The binder covers a largely hydrophobic surface on a Fur family transcriptional regulator from Flammeovirgaceae, made up of an exposed strand edge, a neighboring helix and the loops around them. The starting design, a 67-residue minibinder, pairs its first strand with that edge and lays its own helix alongside.

Target sequence: MSAQKAIKLLKEKKKRVTEPRVALLNFLMSRPKAYPLNDIVDALCVPVDRVTIYRALHTFEEIDLVVRMVDFKGVCHYMFKHDIHLDGGAHPHLRCRGCGTIICLPDLPNEYLEKLERFKIEDIYFLMEGLCPNCLPSC

Starting binder: SIADRMRAALTINRDGKTVRFEAERENGEVVLRQVYSSGRTPFSEEEVEVLRELAQAIFEMVMELFQ

Folding the sequences together gives this model.
């Protein structure tokens, strides 16, 4: 995925186009995976400090470009918010502990969604953690 | 082979307050282990019990897909 898509998104969201923001967005947009902050910092090719990346992720979360998920050790993971994941987060996700790939699970049945609507929920996250088929033992 | 545990979390936010349910699969069964809320609970006890029942059902359904 080219950096031009990242630049276009920043302009559409009326955010200043900076090298750290473009690099971060391009990295996340090209991968169907969620990453903790330290992994993102290590993977970026630009000399950008951790604080700058953290602030950019926070901005992207606020403008709905990135989703933040908290794992079972309290560690935040960030991924680009693809169109199929924009339905308010009722959509379960499986994060593989082996490869970090995120698998989108089927939507919850409507009967559960209808029951949840009664509670005037602002935000809901459904996160699973396990191993994907490619990372399962081959026995 | 070494099988990893499967875990799930359902986190619900309203009015800046959070309730979170976590579950694990134990011996083929889904066991709900944790209810969390920060500060004052935005949901009544009755509402939390309904949400707990929904969370249990949802976890059982989803975890069945990934045995």
């Amino acid at each position: 995925m080219s950096a031009q898509k990242a630049i276009k998104l920043l302009k559409e969201k009326k955010k200043r186009v900076t090298e750290p923001r473009v690099a971060l967005l391009n990295f996340l947009m090209s991968r169907p995976k969620a990453y903790p902050l330290n992994d993102i910092v290590d993977a970026l090719c630009v000399p950008v400090d951790r604080v700058t990346i953290y602030r950019a992720l926070h901005t992207f979360e606020e403008i709905d470009l990135v989703v933040r998920m908290v794992d079972f050790k309290g560690v935040c993971h960030y991924m680009f918010k693809h169109d199929i994941h924009l339905d308010g987060g009722a959509h379960p996700h499986l994060r593989c502990r082996g490869c970090g790939t995120i698998i989108c699970l089927p939507d919850l049945p409507n009967e559960y969604l209808e029951k949840l609507e009664r509670f005037k929920i602002e935000d809901i996250y459904f996160l699973m953690e396990g191993l994907c088929p490619n990372c399962l033992p081959s026995c | 082979s070494i099988a990893d545990r499967m875990r799930a979390a359902l986190t619900i936010n309203r009015d800046g307050k959070t309730v979170r349910f976590e579950a694990e699969r134990e011996n083929g069964e889904v066991v709900l282990r944790q209810v969390y809320s920060s500060g004052r609970t935005p949901f009544s006890e009755e509402e939390v019990e309904v949400l707990r029942e929904l969370a249990q059902a949802i976890f059982e359904m989803v975890m069945e897909l990934f045995q």

All structures and binding outcomes here come from computation, not measurement. Each step makes mutations in the binder and is compared with the running best.

What is T11N/I58L predicted to do to binding? It strengthens it, and both mutations are carried forward. On the binder's first strand, N11 keeps threonine's backbone pairing with target Y125 and adds another hydrogen bond to it, while binder R20 also bonds to that tyrosine. In the helix, L58 still touches target Y112 but loses isoleucine's contacts with target L108 and F126. The added polar bonds may help, though this step cannot divide the credit.

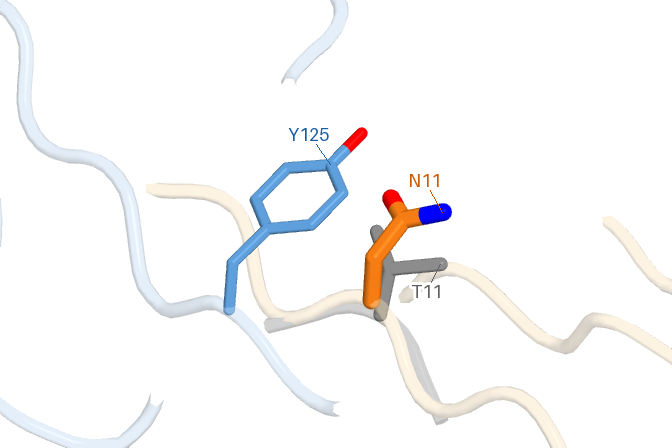
T11N beside target Y125, with the old side chain gray, the new one orange and target residues blue. Each close-up shows one of several predicted models, with close polar atoms joined by dashes; a bond that most other predictions lack is treated as absent in the text.

Is predicted binding preserved, improved or reduced following R20G? Reduced, so the mutation is dropped. From the binder's second strand, R20 hydrogen-bonds to target Y125 and the backbone of target V70. Glycine makes no lasting contact, presumably because it has no side chain to span the gap.

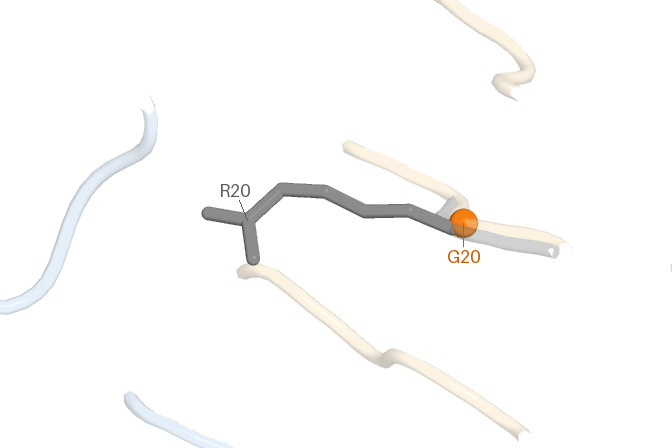
R20G, with the old binder overlaid on the new pose and no target residue near enough to draw.

Does R5E count as a predicted gain, a loss or neutral? A large gain, and it joins the running best. In the binder's opening loop, arginine only grazes target R97, a like charge. Glutamate forms a salt bridge with it, along with a hydrogen bond from its backbone. Trading repulsion for attraction is the likely explanation. Elsewhere, binder E53 gains a salt bridge to target K115, while binder R20 lets go of target Y125.

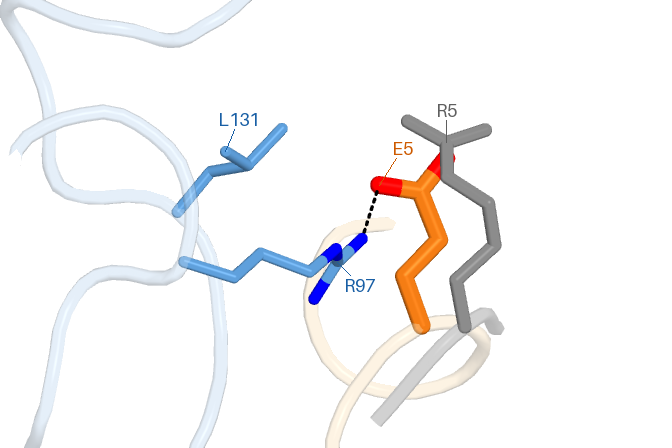
R5E with target R97 and L131.

Would D15N/R20V be expected to outcompete the running best? No, it would plausibly lose by a wide margin and is set aside. Binder loop residue 15 goes from brushing target E122 to bonding with it through the backbone. Valine at 20 rests against target V70 but cannot supply arginine's hydrogen bond. That loss fits the glycine result, although the two mutations are not separated here.

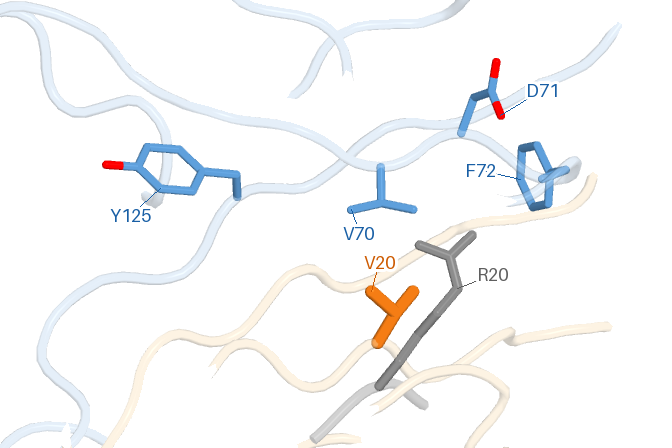
R20V among target V70, D71, F72 and Y125.

What does E5D/R7P do to modelled binding? It weakens it greatly, and neither mutation stays. The shorter D5 hardly reaches target R97, losing the salt bridge and hydrogen bond. On the first strand, R7 had touched target F72 and held target E129 through both backbone pairing and a salt bridge. Proline, with no charge or backbone NH, merely skims target M128 and E129. Either change could be costly.

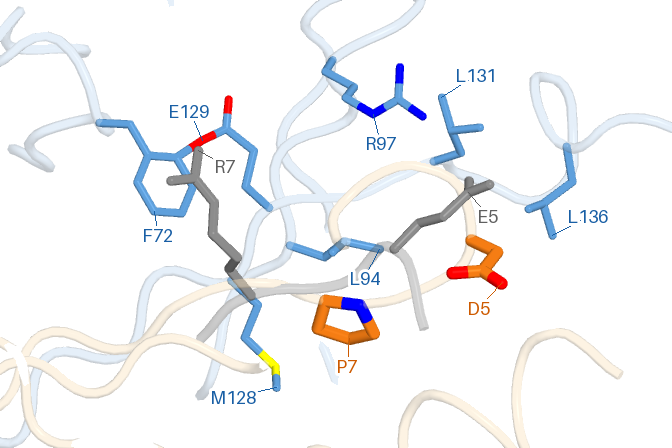
R7P and E5D, with target residues including F72, R97, M128 and E129.

Is computed binding preserved, improved or reduced after the reversion L58I? Reduced, so leucine stays. In the running best, binder L58 now nestles among target P92, L108, F126 and M128. Isoleucine keeps L108 and F126 but exchanges P92 and M128 for Y112. Since the two side chains are the same size, this pocket seems to prefer leucine's shape, which branches farther from the backbone.

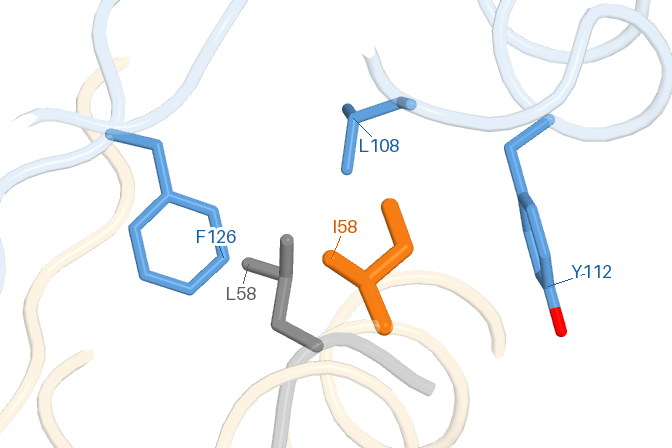
L58I with target L108, Y112 and F126, the old binder overlaid on the new pose.

Is L10A/R14M a gain, a loss or neutral in the prediction? A loss, and it is discarded. Both sites lie on the binder's first strand. A10 still touches target F126, with less hydrophobic surface than leucine. M14 leans on target F119 and I121 but gives up arginine's hydrogen bond to the F119 backbone. Reduced burial, the missing bond or both may be responsible.

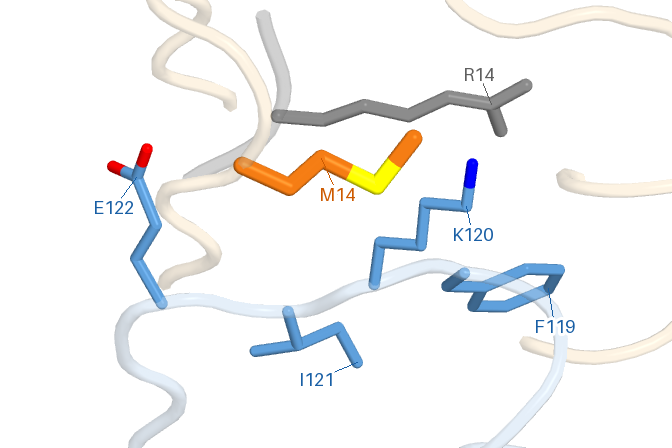
R14M beside target F119, K120, I121 and E122.

Would N13K/L54I be expected to beat the running best? Yes, plausibly it would, and both mutations are kept. On the first strand, K13 retains backbone pairing with target E122 and D123 and now lies against both, where asparagine lay against D123 alone. A positive charge should suit this acidic spot, though no salt bridge appears. In the helix, I54 meets the same target residues as leucine did: L108, Y112, L116 and F126. The contacts do not settle which mutation helps.

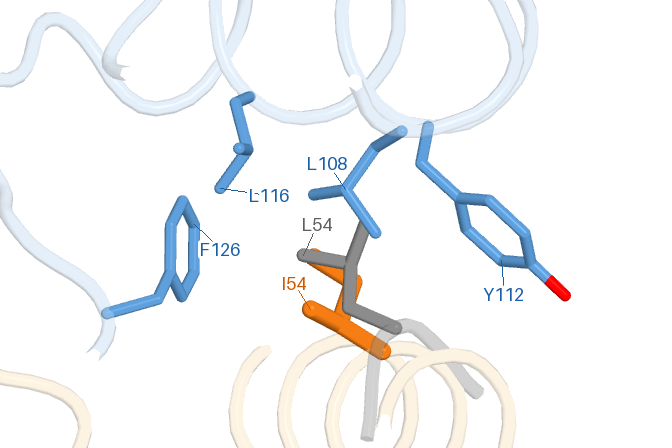
L54I among target L108, Y112, L116 and F126.

What is R20H predicted to do to binding? It weakens it sharply, so arginine remains. Binder R20, which in the running best bonds to both target Y125 and the V70 backbone, gives way to a histidine with no persistent contact. Together with glycine and valine, this suggests the site needs arginine's combination of reach and hydrogen-bond donors. The contacts do not explain why histidine costs more than glycine.

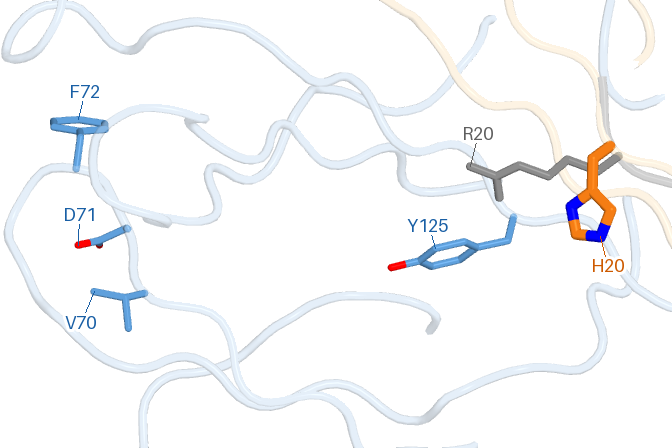
R20H near target V70, D71, F72 and Y125.

Is modelled binding preserved, improved or reduced following I12Y/L58Y? Greatly reduced, and the pair is dropped. On the strand, Y12 keeps isoleucine's contacts with target I121 and I124. In the helix, Y58 keeps leucine's neighbors and adds a hydrogen bond to the backbone of target A90. However, binder F43 and L51 lose touch with target F119, so the bulky rings may be pushing the partners out of fit.

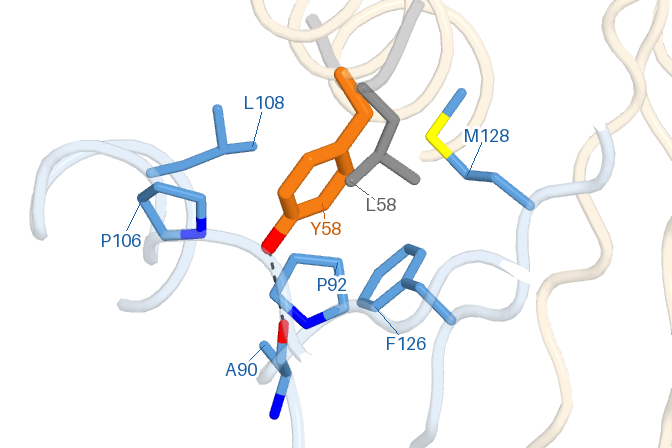
L58Y with target residues including A90, P92, L108, F126 and M128.

Should A9G/F66M be labelled a predicted gain, a loss or neutral? A loss, leaving the running best unchanged. G9 preserves strand pairing with target L127 but loses alanine's contact with target F72. At the binder helix's end, F66 touched target L94, I103 and P133, whereas methionine reaches only P133. Both mutations remove hydrophobic contact, a likely cause of the decline.

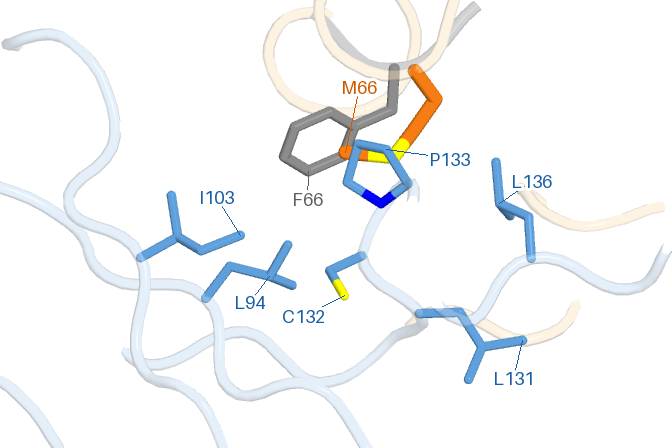
F66M with target residues including L94, I103 and P133.

Would L10R be expected to outcompete the running best? No, it would plausibly lose badly and is not kept. Binder L10 lies against target F126, and with arginine there the complex cannot be placed reliably, so its new contacts are unknown. Burying a charge in these hydrophobic surroundings is probably too costly.

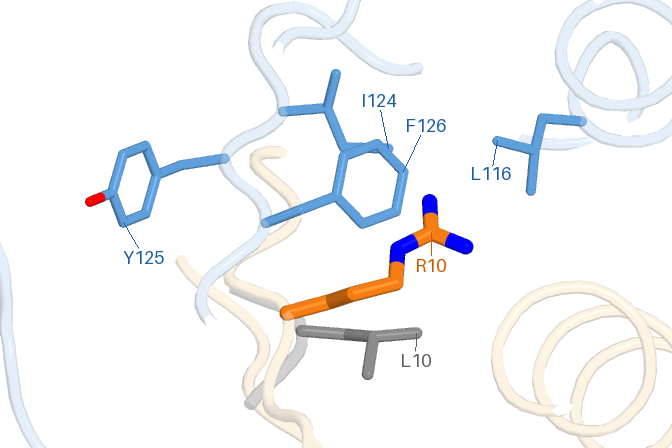
L10R with target L116, I124, Y125 and F126.

What does E47L/L65E do to predicted binding? Nothing notable, and the running best stands. Both sites are in the binder's helix. L47 touches target F119 as glutamate did, while E65 keeps only a trace of leucine's contact with target P106. Binder E46 gains a salt bridge to target R118 and contact with F119, from which binder F43, V50 and L51 withdraw. These changes may offset one another.

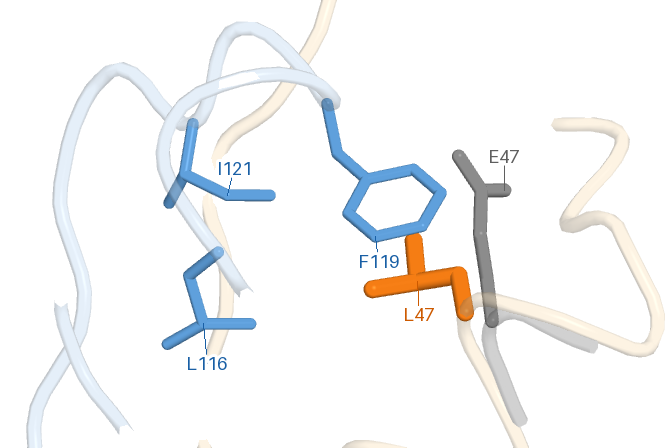
E47L beside target L116, F119 and I121.

Is computed binding preserved, improved or reduced with I2L? Preserved, and the mutation is not adopted. Near the binder's tip, I2 touches target L136, while leucine finds no regular partner. This peripheral contact apparently contributes little.

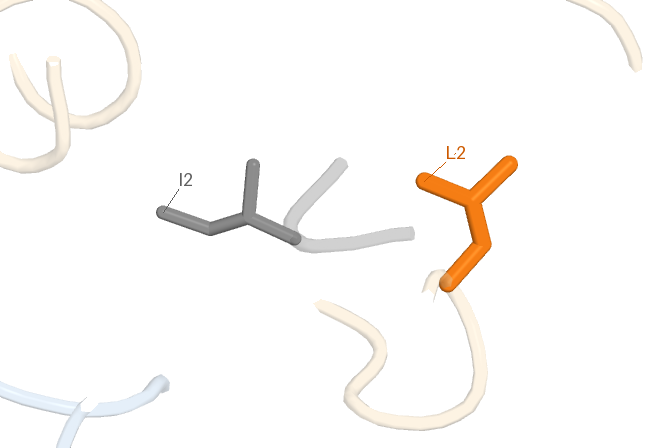
I2L, with the old binder overlaid on the new pose and no target residue within drawing range.

Is L58V/L65R predicted to be a gain, a loss or neutral? A large loss, so neither mutation is retained. In the binder's helix, V58 keeps target P92, F126 and M128 but loses L108, while R65 touches target P106 as leucine did. The binder also loses some contact with target F119 and its salt bridge to target K115. An underfilled pocket would fit the apparent preference for leucine at 58, but R65 may share the blame.

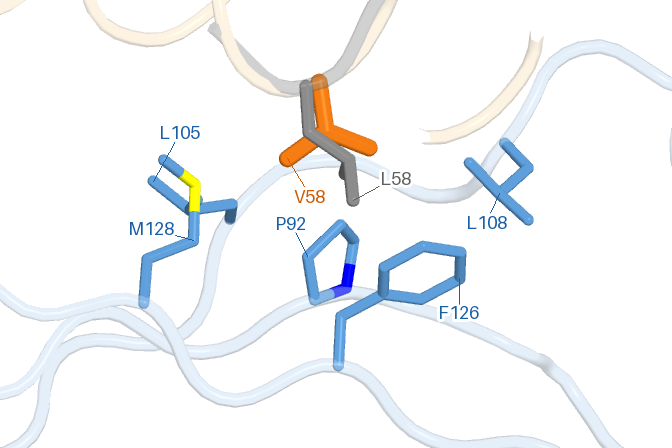
L58V among target P92, L105, L108, F126 and M128.

Would E22F be expected to win against the running best? No, it would plausibly lose and is dropped. On the binder's second strand, E22 rests against target F72, whereas phenylalanine only brushes target V70. Binder A9 also loses F72, and binder R20 loses its bond to the V70 backbone, suggesting that the ring disturbs its neighbors.

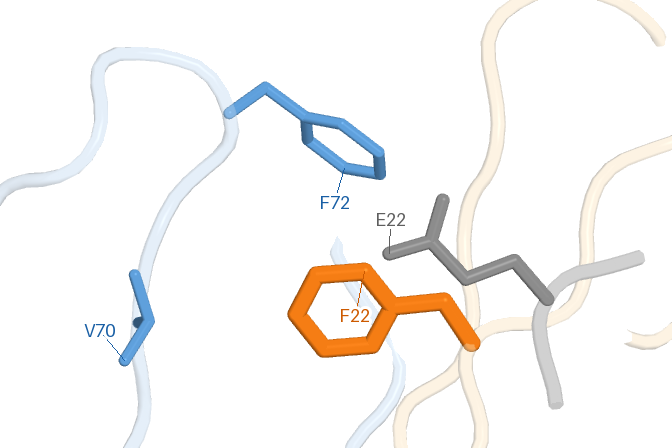
E22F near target V70 and F72.

The best design overall carries R5E/T11N/N13K/L54I/I58L. It is predicted to bind far better than the start, with a confidently modelled interface.

Final binder: SIADEMRAALNIKRDGKTVRFEAERENGEVVLRQVYSSGRTPFSEEEVEVLREIAQALFEMVMELFQ

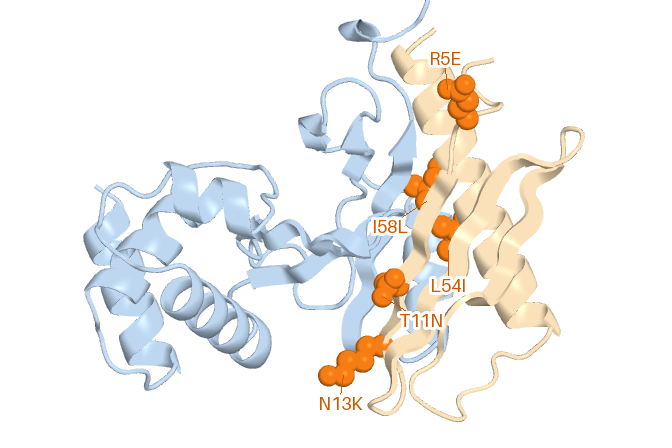
The final complex, with the target pale blue, the binder pale orange and side chains that differ from the start as orange spheres.

What does this target want from a binder? The predictions favor unbroken backbone pairing between binder residues 7 to 13 and the target edge from E122 to E129. Alongside it they favor a hydrophobic face, above all binder L10 against target F126 and binder L58 in the pocket of target P92, L108, F126 and M128. Around the rim, they favor long polar side chains: glutamate at 5 for target R97, arginine at 20 for target V70 and Y125, and glutamate at 22 beside target F72. Binder N11, K13 and I54 arrived in paired mutations, and R7, A9, I12, R14 and F66 were changed only in pairs, so their individual worth is less certain.

The predictions argue against a positive charge at binder position 5 or 10, shorter side chains at 20, isoleucine at 58 and phenylalanine at 22. With less certainty, they also disfavor aspartate at 5, proline in the pairing strand, tyrosine at 12 or 58, and trimming the hydrophobic side chains that face the target.